The target is a type II toxin-antitoxin system PemK/MazF family toxin from the Terrabacteria group.

Target sequence: MKPSDIVLIRFPQADLKSGKLRPALIIAISPSRHRDLLLALISSRLHQATLGFDKIINTSDSDYITTGLKVASLIRLGRLTSVESSVINARLANISPERLIRIKNLLINWLRK

Starting nanobody, numbered sequentially along the chain: QVQLQESGGGLVQAGGSLRLSCAASGSTENVNLYGWYRQAPGKQRELLASINKGGSTSYADSVKDRFTISRDNAKNTVYLQINSLKPEDTAVYYCNSVFLLPDGDVDEYWGQGTQVTVSS

Co-folded model of the target and the binder:
Amino acid sequence: MKPSDIVLIRFPQADLKSGKLRPALIIAISPSRHRDLLLALISSRLHQATLGFDKIINTSDSDYITTGLKVASLIRLGRLTSVESSVINARLANISPERLIRIKNLLINWLRK
Amino acid sequence: QVQLQESGGGLVQAGGSLRLSCAASGSTENVNLYGWYRQAPGKQRELLASINKGGSTSYADSVKDRFTISRDNAKNTVYLQINSLKPEDTAVYYCNSVFLLPDGDVDEYWGQGTQVTVSS
């Protein structure tokens, strides 16, 4: 698992039963010995985007095919979560390194405010 | 809709090898990911290996030096080569297929499983 990977993750339901698989982007790996993964969820609900912050992967983008996504999708940069790698069910695909850099720059700029 | 049938399991001595097969039928052209899982009695089902539509593979750290996932698109079959088997590899092995739906949901389909038993 590496930054830029699109993975499938099961979020626990409130009752801790098996959750549904959801696509997510690995943004970073914690330097701690646990090596937790910082994830951004991926959604097809583009109307939920925070303009200028959340990142949309369009079907016309050069790296779209490598993502394995079926529709234009939203990377929820305002809804980050940290998880152990054990909750990752599969690696689906990846975004381009250039897109990961742009995403990281958006997050860095946000954190500097 | 996809149907998956695993085969190739059985009894094997420690240090041995098996090749598991997962024959896929139905609407296989749109499968985004195939995966191999296992579940030992009393344990949670764990992901071992996956292969995406572009042929890229991923492995759990516990098996990455011993297990190899591959596919034959002409036969619609996904394989798991399992080498250097240990008694702790004893489990039911499952094949899984994953589809991303247009609304961002995920469909999964599972096979019935094949038993692998490793004797010491």
């Amino acid at each position: 698992m590496k930054p830029s990977d699109i993975v499938l993750i099961r979020f626990p339901q409130a009752d801790l039963k098996s959750g549904k698989l959801r696509p997510a982007l690995i943004i970073a790996i914690s330097p701690s010995r646990h090596r937790d993964l910082l994830l951004a969820l991926i959604s097809s609900r583009l109307h939920q985007a925070t303009l200028g912050f959340d990142k949309i992967i369009n079907t016309s983008d050069s790296d779209y095919i490598t993502t394995g996504l079926k529709v234009a999708s939203l990377i929820r940069l305002g809804r980050l979560t940290s998880v152990e790698s054990s909750v990752i069910n599969a690696r689906l695909a990846n975004i381009s390194p250039e897109r990961l850099i742009r995403i990281k720059n958006l997050l860095i700029n946000w954190l500097r405010k | 809709q996809v149907q998956l049938q695993e085969s190739g399991g059985g009894l094997v001595q420690a240090g041995g090898s098996l090749r598991l097969s997962c024959a896929a039928s139905g609407s296989t052209e749109n499968v985004n990911l195939y995966g191999w899982y296992r579940q030992a009695p009393g344990k949670q089902r764990e992901l071992l290996a996956s292969i995406n539509k572009g042929g890229s593979t991923s492995y759990a750290d516990s098996v990455k030096d011993r297990f190899t996932i591959s596919r034959d698109n002409a036969k619609n079959t996904v394989y798991l080569q399992i080498n250097s088997l240990k008694p702790e590899d004893t489990a039911v092995y499952y094949c899984n297929s994953v589809f991303l739906l247009p609304d961002g949901d995920v469909d999964e389909y599972w096979g019935q499983g094949t038993q692998v038993t490793v004797s010491s």

All structures and outcomes here are computed predictions, and none has been confirmed by experiment.

## Variant 1

Val106Thr has a positive predicted effect on binding, and the variant becomes the template. The starting nanobody has no reliable placement on the target. With threonine, this CDR3 position rests against target Leu21 and hydrogen-bonds to its backbone. Threonine is close to valine in shape, so the added hydroxyl plausibly helps locate the loop.

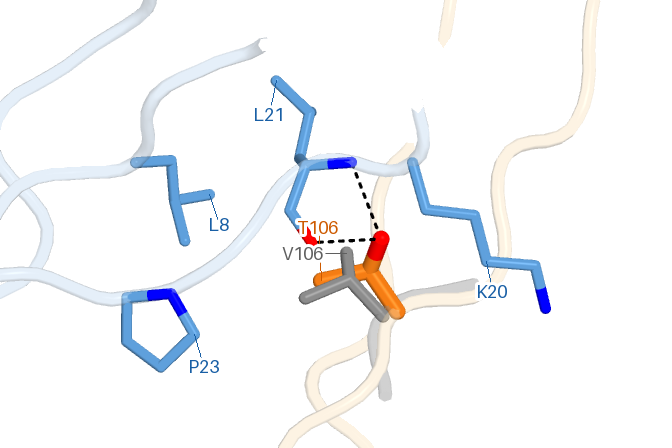
Val106Thr near target Lys20 and Leu21, with the old side chain gray, the new one orange and target residues blue. These views use one predicted model apiece and draw its polar contacts as dashes; only those that persist from model to model count as bonds in the text.

## Variant 2

Given Gly104Leu, predicted binding rises, and the replacement joins the template. The CDR3 glycine offers a backbone hydrogen bond to target Arg22, whereas leucine settles against target Pro23, Ile42, Ser43, Ser44 and Val71. Covering this partly nonpolar patch probably explains the gain. Binder Asp105 also acquires a salt bridge to target Lys20.

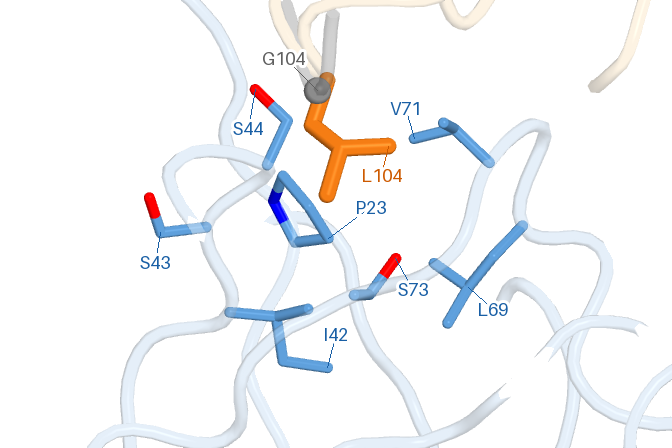
Gly104Leu with target Pro23, Ile42, Ser43, Ser44 and Val71.

## Variant 3

If you make Glu108Val, predicted binding goes down, so the template stands. The CDR3 glutamate forms a salt bridge with target Arg10 and lies against Leu21. Valine, shorter and uncharged, loses the bridge and only grazes Leu21. Binder Tyr37 also loses its hydrogen bond to Arg10, and new contacts elsewhere apparently cannot compensate.

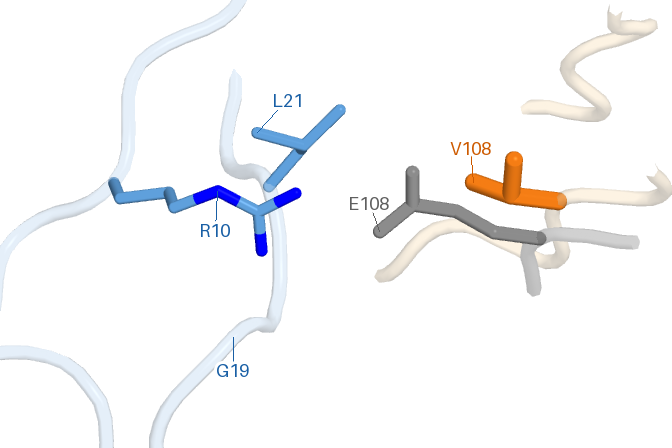
Glu108Val with target Arg10, Gly19 and Leu21.

## Variant 4

The Asn32Asp + Pro102Glu variant is a keeper: it is predicted to bind far better and becomes the template. In CDR1, Asn32 merely brushes the target, while aspartate forms a salt bridge with target Lys70. CDR3 position 102 stays peripheral with either side chain. The new charge pair is the likeliest explanation, although this variant does not separate the replacements.

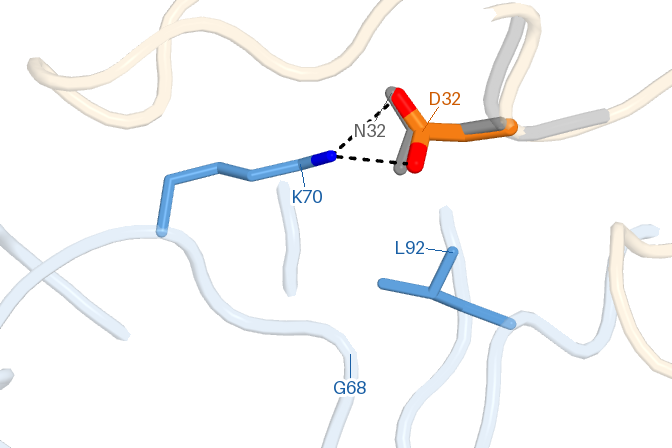
Asn32Asp with target Gly68, Lys70 and Leu92.

## Variant 5

For Tyr59Phe + Leu101Ile, the predicted binding outlook is negative, and neither is kept. CDR2 position 59 loses a faint contact with target Asn89, while CDR3 position 101 skims target Lys70 as before. Binder framework residue Leu47 comes away from target Ala90. These small changes do not clearly explain the decline.

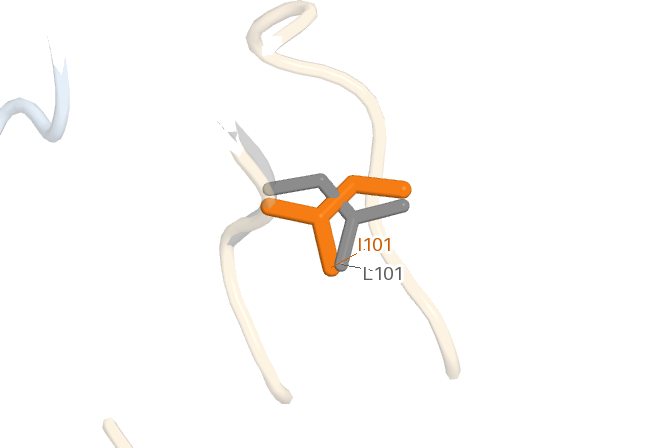
Leu101Ile, with no target residue near enough to draw.

## Variant 6

With Leu101Ile + Leu104Pro, predicted binding drops sharply, leaving the template unchanged. Neither new residue holds a stable contact, so the target patch around Pro23, Ile42 and Val71 loses its leucine. Binder Ser50 also loses its hydrogen bond to the target Asn89 backbone. Lost packing is a likely cause, perhaps compounded by proline restricting the loop.

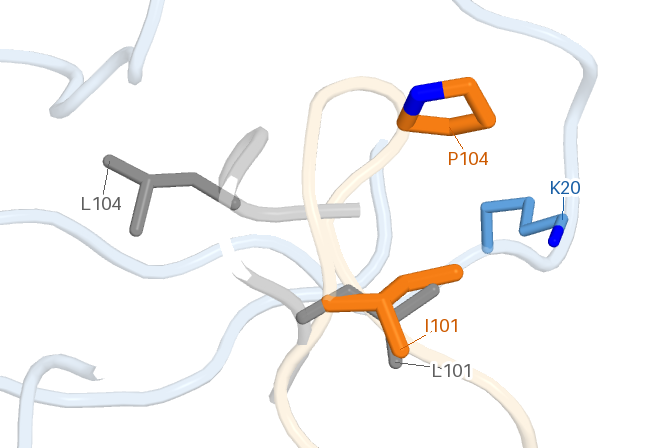
Leu101Ile + Leu104Pro near target Lys20, with the old binder laid onto the new pose.

## Variant 7

If you make Leu100Ile + Glu102Met + Thr106Val + Glu108Met, modelled binding falls a long way, and the template stays. All these CDR3 residues find packing partners, with position 100 shifting from target Pro23 and Leu69 toward Leu8 and Leu92. However, Val106 loses the hydrogen bond to the target Leu21 backbone, and Met108 loses the salt bridge to target Arg10. As variants 1 and 3 suggest, nonpolar side chains seem poor substitutes at those positions.

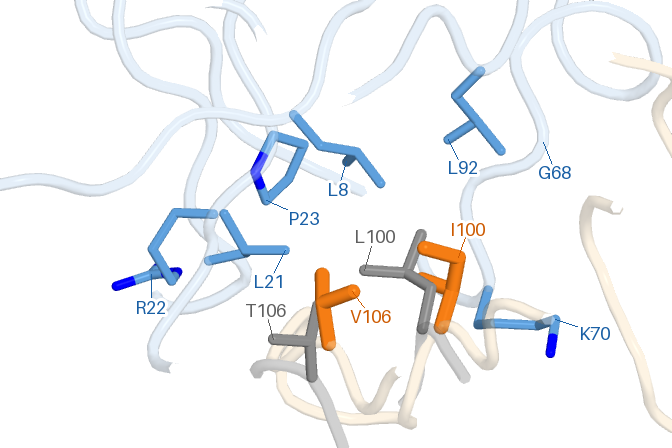
Leu100Ile + Thr106Val with target Leu8, Leu21, Pro23, Lys70 and Leu92.

## Variant 8

The Ser50Ile + Ser56Thr variant is dropped, as it is predicted to bind far worse. In CDR2, position 50 trades a hydrogen bond to the target Asn89 backbone for packing against Asn89 and Ala90. Position 56 gives up its hydrogen bond to target Arg91. This target strand may favor polar partners, though neither replacement can be blamed alone.

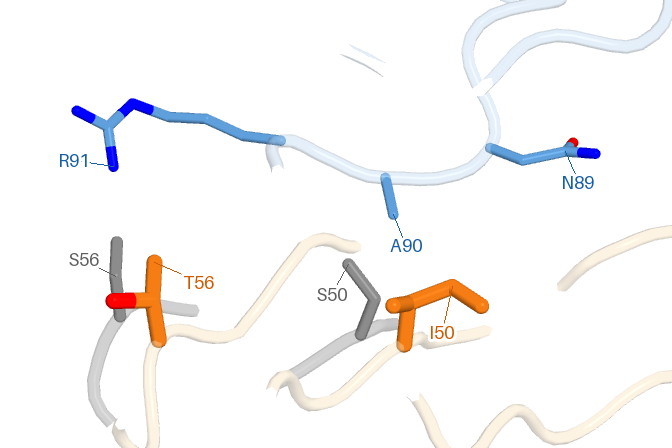
Ser50Ile + Ser56Thr with target Asn89, Ala90 and Arg91.

## Variant 9

Ser58Asp + Glu102Arg + Leu104Gly + Thr106Ser has a strongly negative predicted outlook and is not carried forward. Binder Asp58 gains a salt bridge to target Arg91, Arg102 meets target Val71, and Ser106 still bonds to the target Leu21 backbone. Gly104, however, surrenders the leucine's packing, and binder Asp105 loses target Lys20. Reversing variant 2 probably accounts for part of the loss.

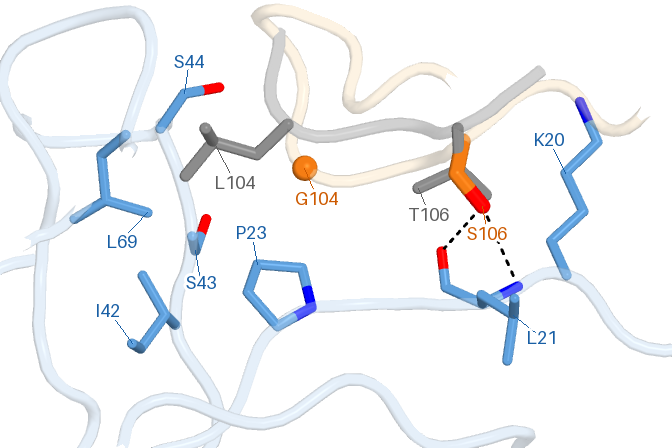
Leu104Gly + Thr106Ser with target Leu21, Pro23, Ile42 and Ser44.

## Variant 10

Given Ser50Arg, predicted binding stays about level, so the template keeps serine. The bond to the target Asn89 backbone gives way to another hydrogen bond with that residue, plus packing against Asn89 and Ala90. Binder Tyr37 and Asn52 gain hydrogen bonds, while binder Leu47 leaves Ala90. The interface rearranges with no evident net benefit.

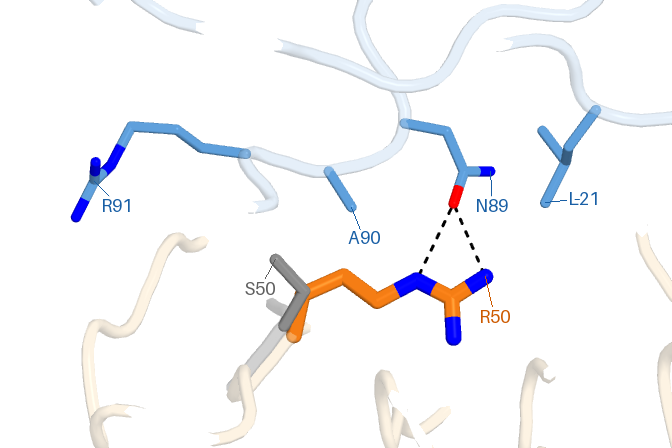
Ser50Arg with target Leu21, Asn89, Ala90 and Arg91.

## Variant 11

If you make Ser58Lys + Tyr59Ser + Asp105Glu + Thr106Lys, expected binding goes down steeply, and the template holds. The nanobody can no longer be placed reliably, so its new contacts are unknown. In the template, Asp105 pairs with target Lys20 and Arg22, and Thr106 bonds to the Leu21 backbone between them. A lysine beside that basic stretch could be repelled, but the cause is unresolved.

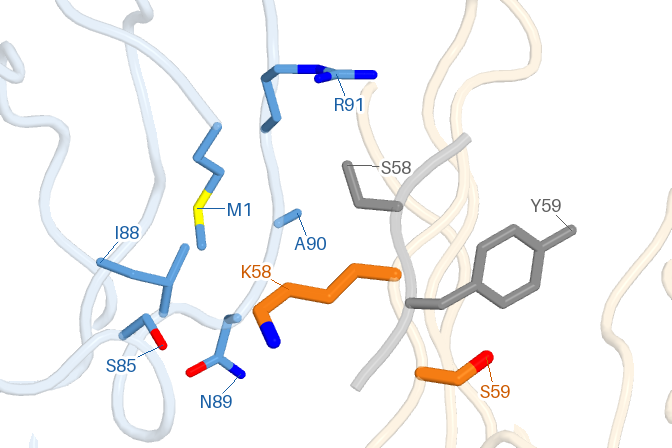
Ser58Lys + Tyr59Ser with target Met1, Asn89 and Arg91.

## Variant 12

The Asn52Ile + Ser58Ile + Tyr59Gly + Asp103Tyr variant is set aside, with far worse predicted binding. In CDR2, Ile52 loses the hydrogen bond to the target Leu92 backbone, and Gly59 makes no lasting contact. Binder Ile58 gains packing against target Met1 and Ile88 through Ala90, while Tyr103 retains its backbone bond to target Ser44. The lost polar contact or a more flexible CDR2 may outweigh the added packing.

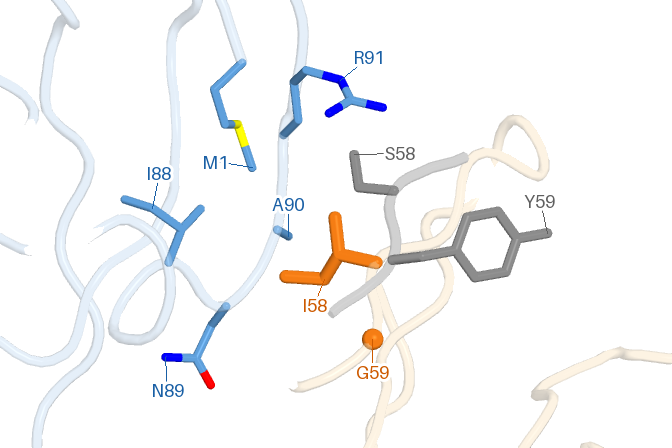
Ser58Ile + Tyr59Gly with target Met1, Ile88, Asn89 and Ala90.

## Variant 13

For Leu101Phe, the computed binding outlook is negative, and leucine stays. Either side chain only brushes target Lys70, so the ring adds no real contact. Binder Asp107 gains a salt bridge to target Lys20, but Leu104 slips off target Leu69. The extra bulk may shift CDR3, though the contacts give no firm explanation.

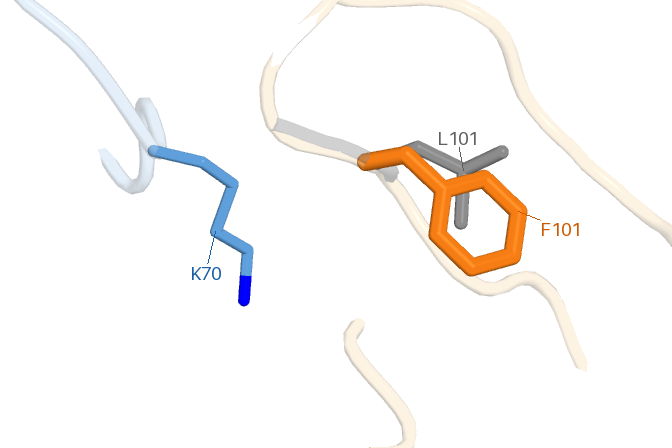
Leu101Phe with target Lys70.

## Variant 14

With Ser58Thr + Val98Met, predicted binding drops greatly, and the template is retained. Binder Thr58 now lies against target Ala90, which binder Leu47 leaves. CDR3 position 98 contacts target Leu21 as either valine or methionine. The longer side chain might fit poorly, but these contacts do not account for so large a loss.

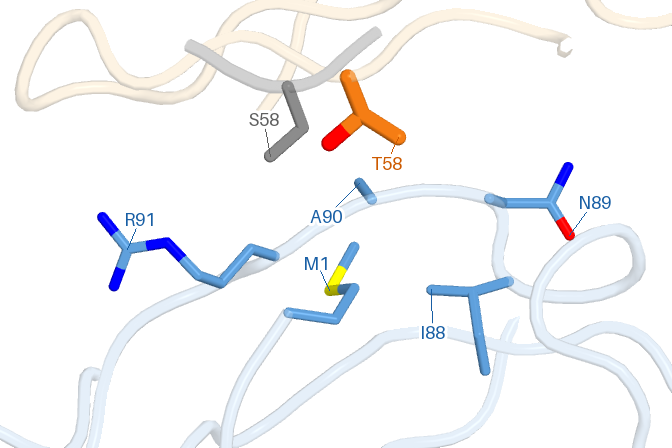
Ser58Thr with target Met1, Asn89, Ala90 and Arg91.

## Variant 15

If you make Ser50Arg + Ser58Asn + Asp103Ser + Asp105Ser, predicted binding goes up, and this becomes the template. Where Ser58 hardly reaches the target, asparagine meets target Met1 and hydrogen-bonds to the backbone of Asn89 and Arg91. Binder Arg50 engages Asn89 and Ala90, despite sitting near the like charge of target Arg10.

In CDR3, Ser103 keeps the backbone bond to target Ser44, while Ser105 gives up salt bridges to target Lys20 and Arg22. Since Ser50Arg alone is neutral, the gain appears to need other replacements, with Asn58 a plausible but unproven contributor.

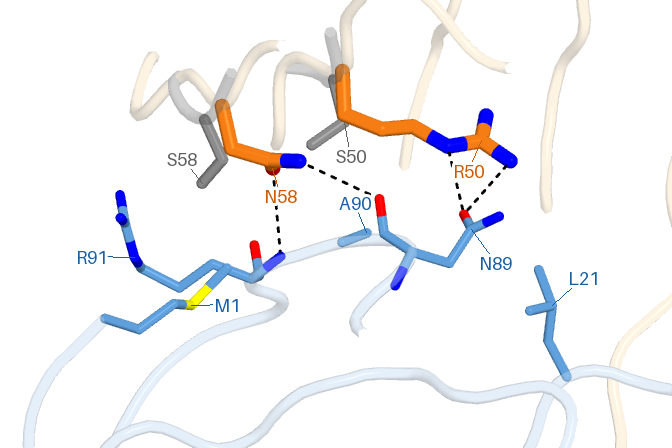
Ser50Arg + Ser58Asn with target Met1, Asn89, Ala90 and Arg91.

## Variant 16

The Leu33Ile + Thr106Asp variant is dropped, being predicted to bind far worse. In the template, CDR1 Leu33 rests on target Leu8 and Ala90, and Thr106 hydrogen-bonds with target Lys20 and Leu21. The variant has no dependable bound arrangement, so contacts cannot show whether altered branching or added charge is responsible.

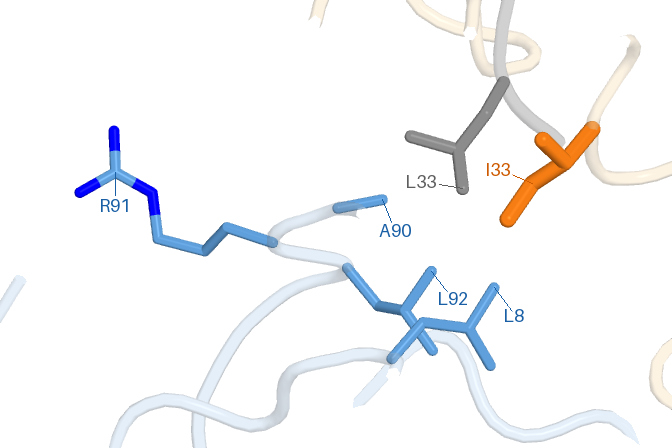
Leu33Ile with target Leu8, Ala90, Arg91 and Leu92.

## Variant 17

Leu33Phe + Asn52Asp has a negative predicted outlook, and the template is unchanged. Phenylalanine extends the leucine's packing to target Arg91 and Leu92, but Asp52 loses the hydrogen bonds to their backbone. Binder Arg50 and Asn58 also shed contacts. Aspartate, like isoleucine in variant 12, lacks asparagine's side-chain donor, which may be what this strand needs.

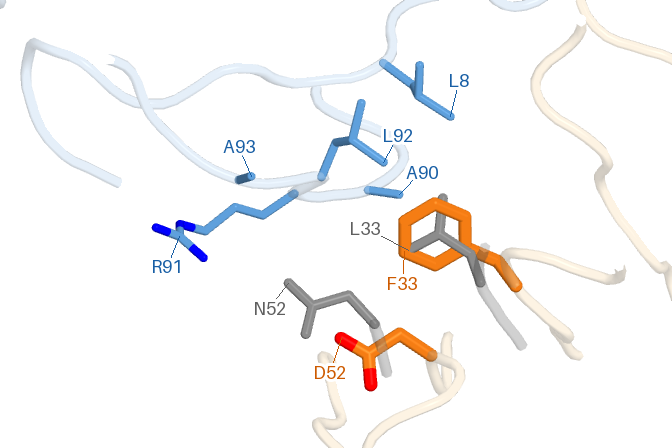
Leu33Phe + Asn52Asp with target Leu8, Ala90, Arg91 and Leu92.

## Variant 18

Given Asp32Gly, predicted binding drops sharply, so aspartate stays. Glycine removes the salt bridge to target Lys70, and relief of the like-charge contact between binder Lys53 and Lys70 does not make up for it. This single replacement supports a major role for Asp32, although glycine may also loosen CDR1.

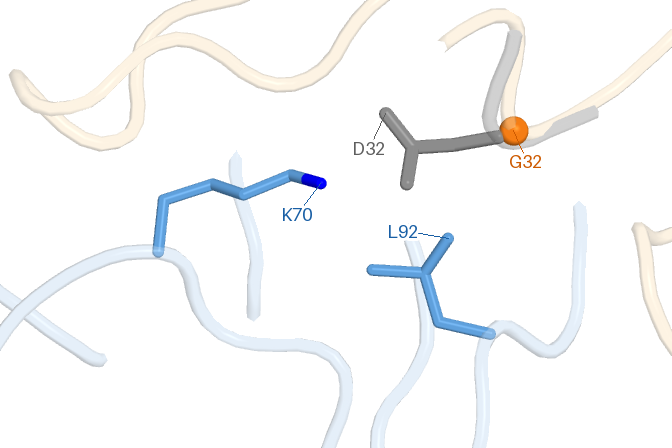
Asp32Gly with target Lys70 and Leu92.

## Variant 19

If you make Thr106Asp alone, predicted binding goes far down, and the template keeps threonine. No trustworthy placement remains, so this replacement could by itself explain variant 16. Aspartate has neither threonine's hydroxyl to donate to the target Leu21 backbone nor its methyl for packing, and nearby target Lys20 apparently cannot make a negative charge worthwhile here.

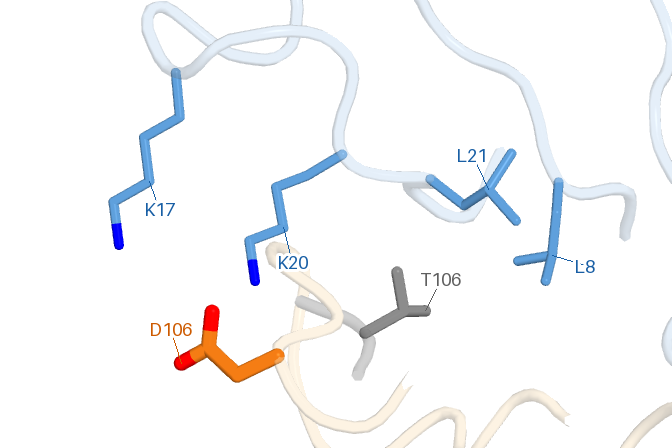
Thr106Asp laid onto the earlier design's pose, with target Leu8, Lys17, Lys20 and Leu21.

## The resulting design

Variant 15 is the best overall, with a confidently modelled interface and far better predicted binding than the start. It carries Asn32Asp + Ser50Arg + Ser58Asn + Pro102Glu + Asp103Ser + Gly104Leu + Asp105Ser + Val106Thr.

Final sequence: QVQLQESGGGLVQAGGSLRLSCAASGSTENVDLYGWYRQAPGKQRELLARINKGGSTNYADSVKDRFTISRDNAKNTVYLQINSLKPEDTAVYYCNSVFLLESLSTDEYWGQGTQVTVSS

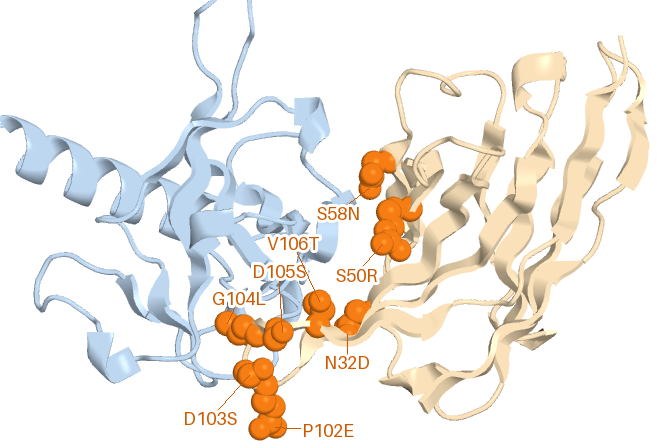
The final complex, with the target pale blue, the binder pale orange and side chains that differ from the start as orange spheres.

## What the predictions favor

Single replacements give the firmest guidance. The predictions favor binder Asp32 opposite target Lys70, and Glu108 opposite target Arg10. At binder position 104 they favor leucine's nonpolar bulk against target Pro23, Ile42 and Val71. At 106 they favor threonine, a compact hydrogen-bond donor that also packs against target Leu21.

Along the target strand from Asn89 to Leu92, they appear to favor polar side chains that bond to backbone, such as binder Asn52 and Asn58, although that evidence comes from combined replacements. Binder Leu33, Val98 and Leu100 supply the surrounding nonpolar contact, and Asp107 pairs with target Lys20. Binder position 50 accepts serine or arginine, and serines at 103 and 105 are tolerated in the final combination.

The predictions disfavor charge at binder position 106, glycine or proline at 104, phenylalanine at 101, and removal of the acids at 32 or 108. Variants that trade hydrogen bonds or salt bridges for more hydrophobic contact at 50, 52 or 108 are consistently predicted to bind worse.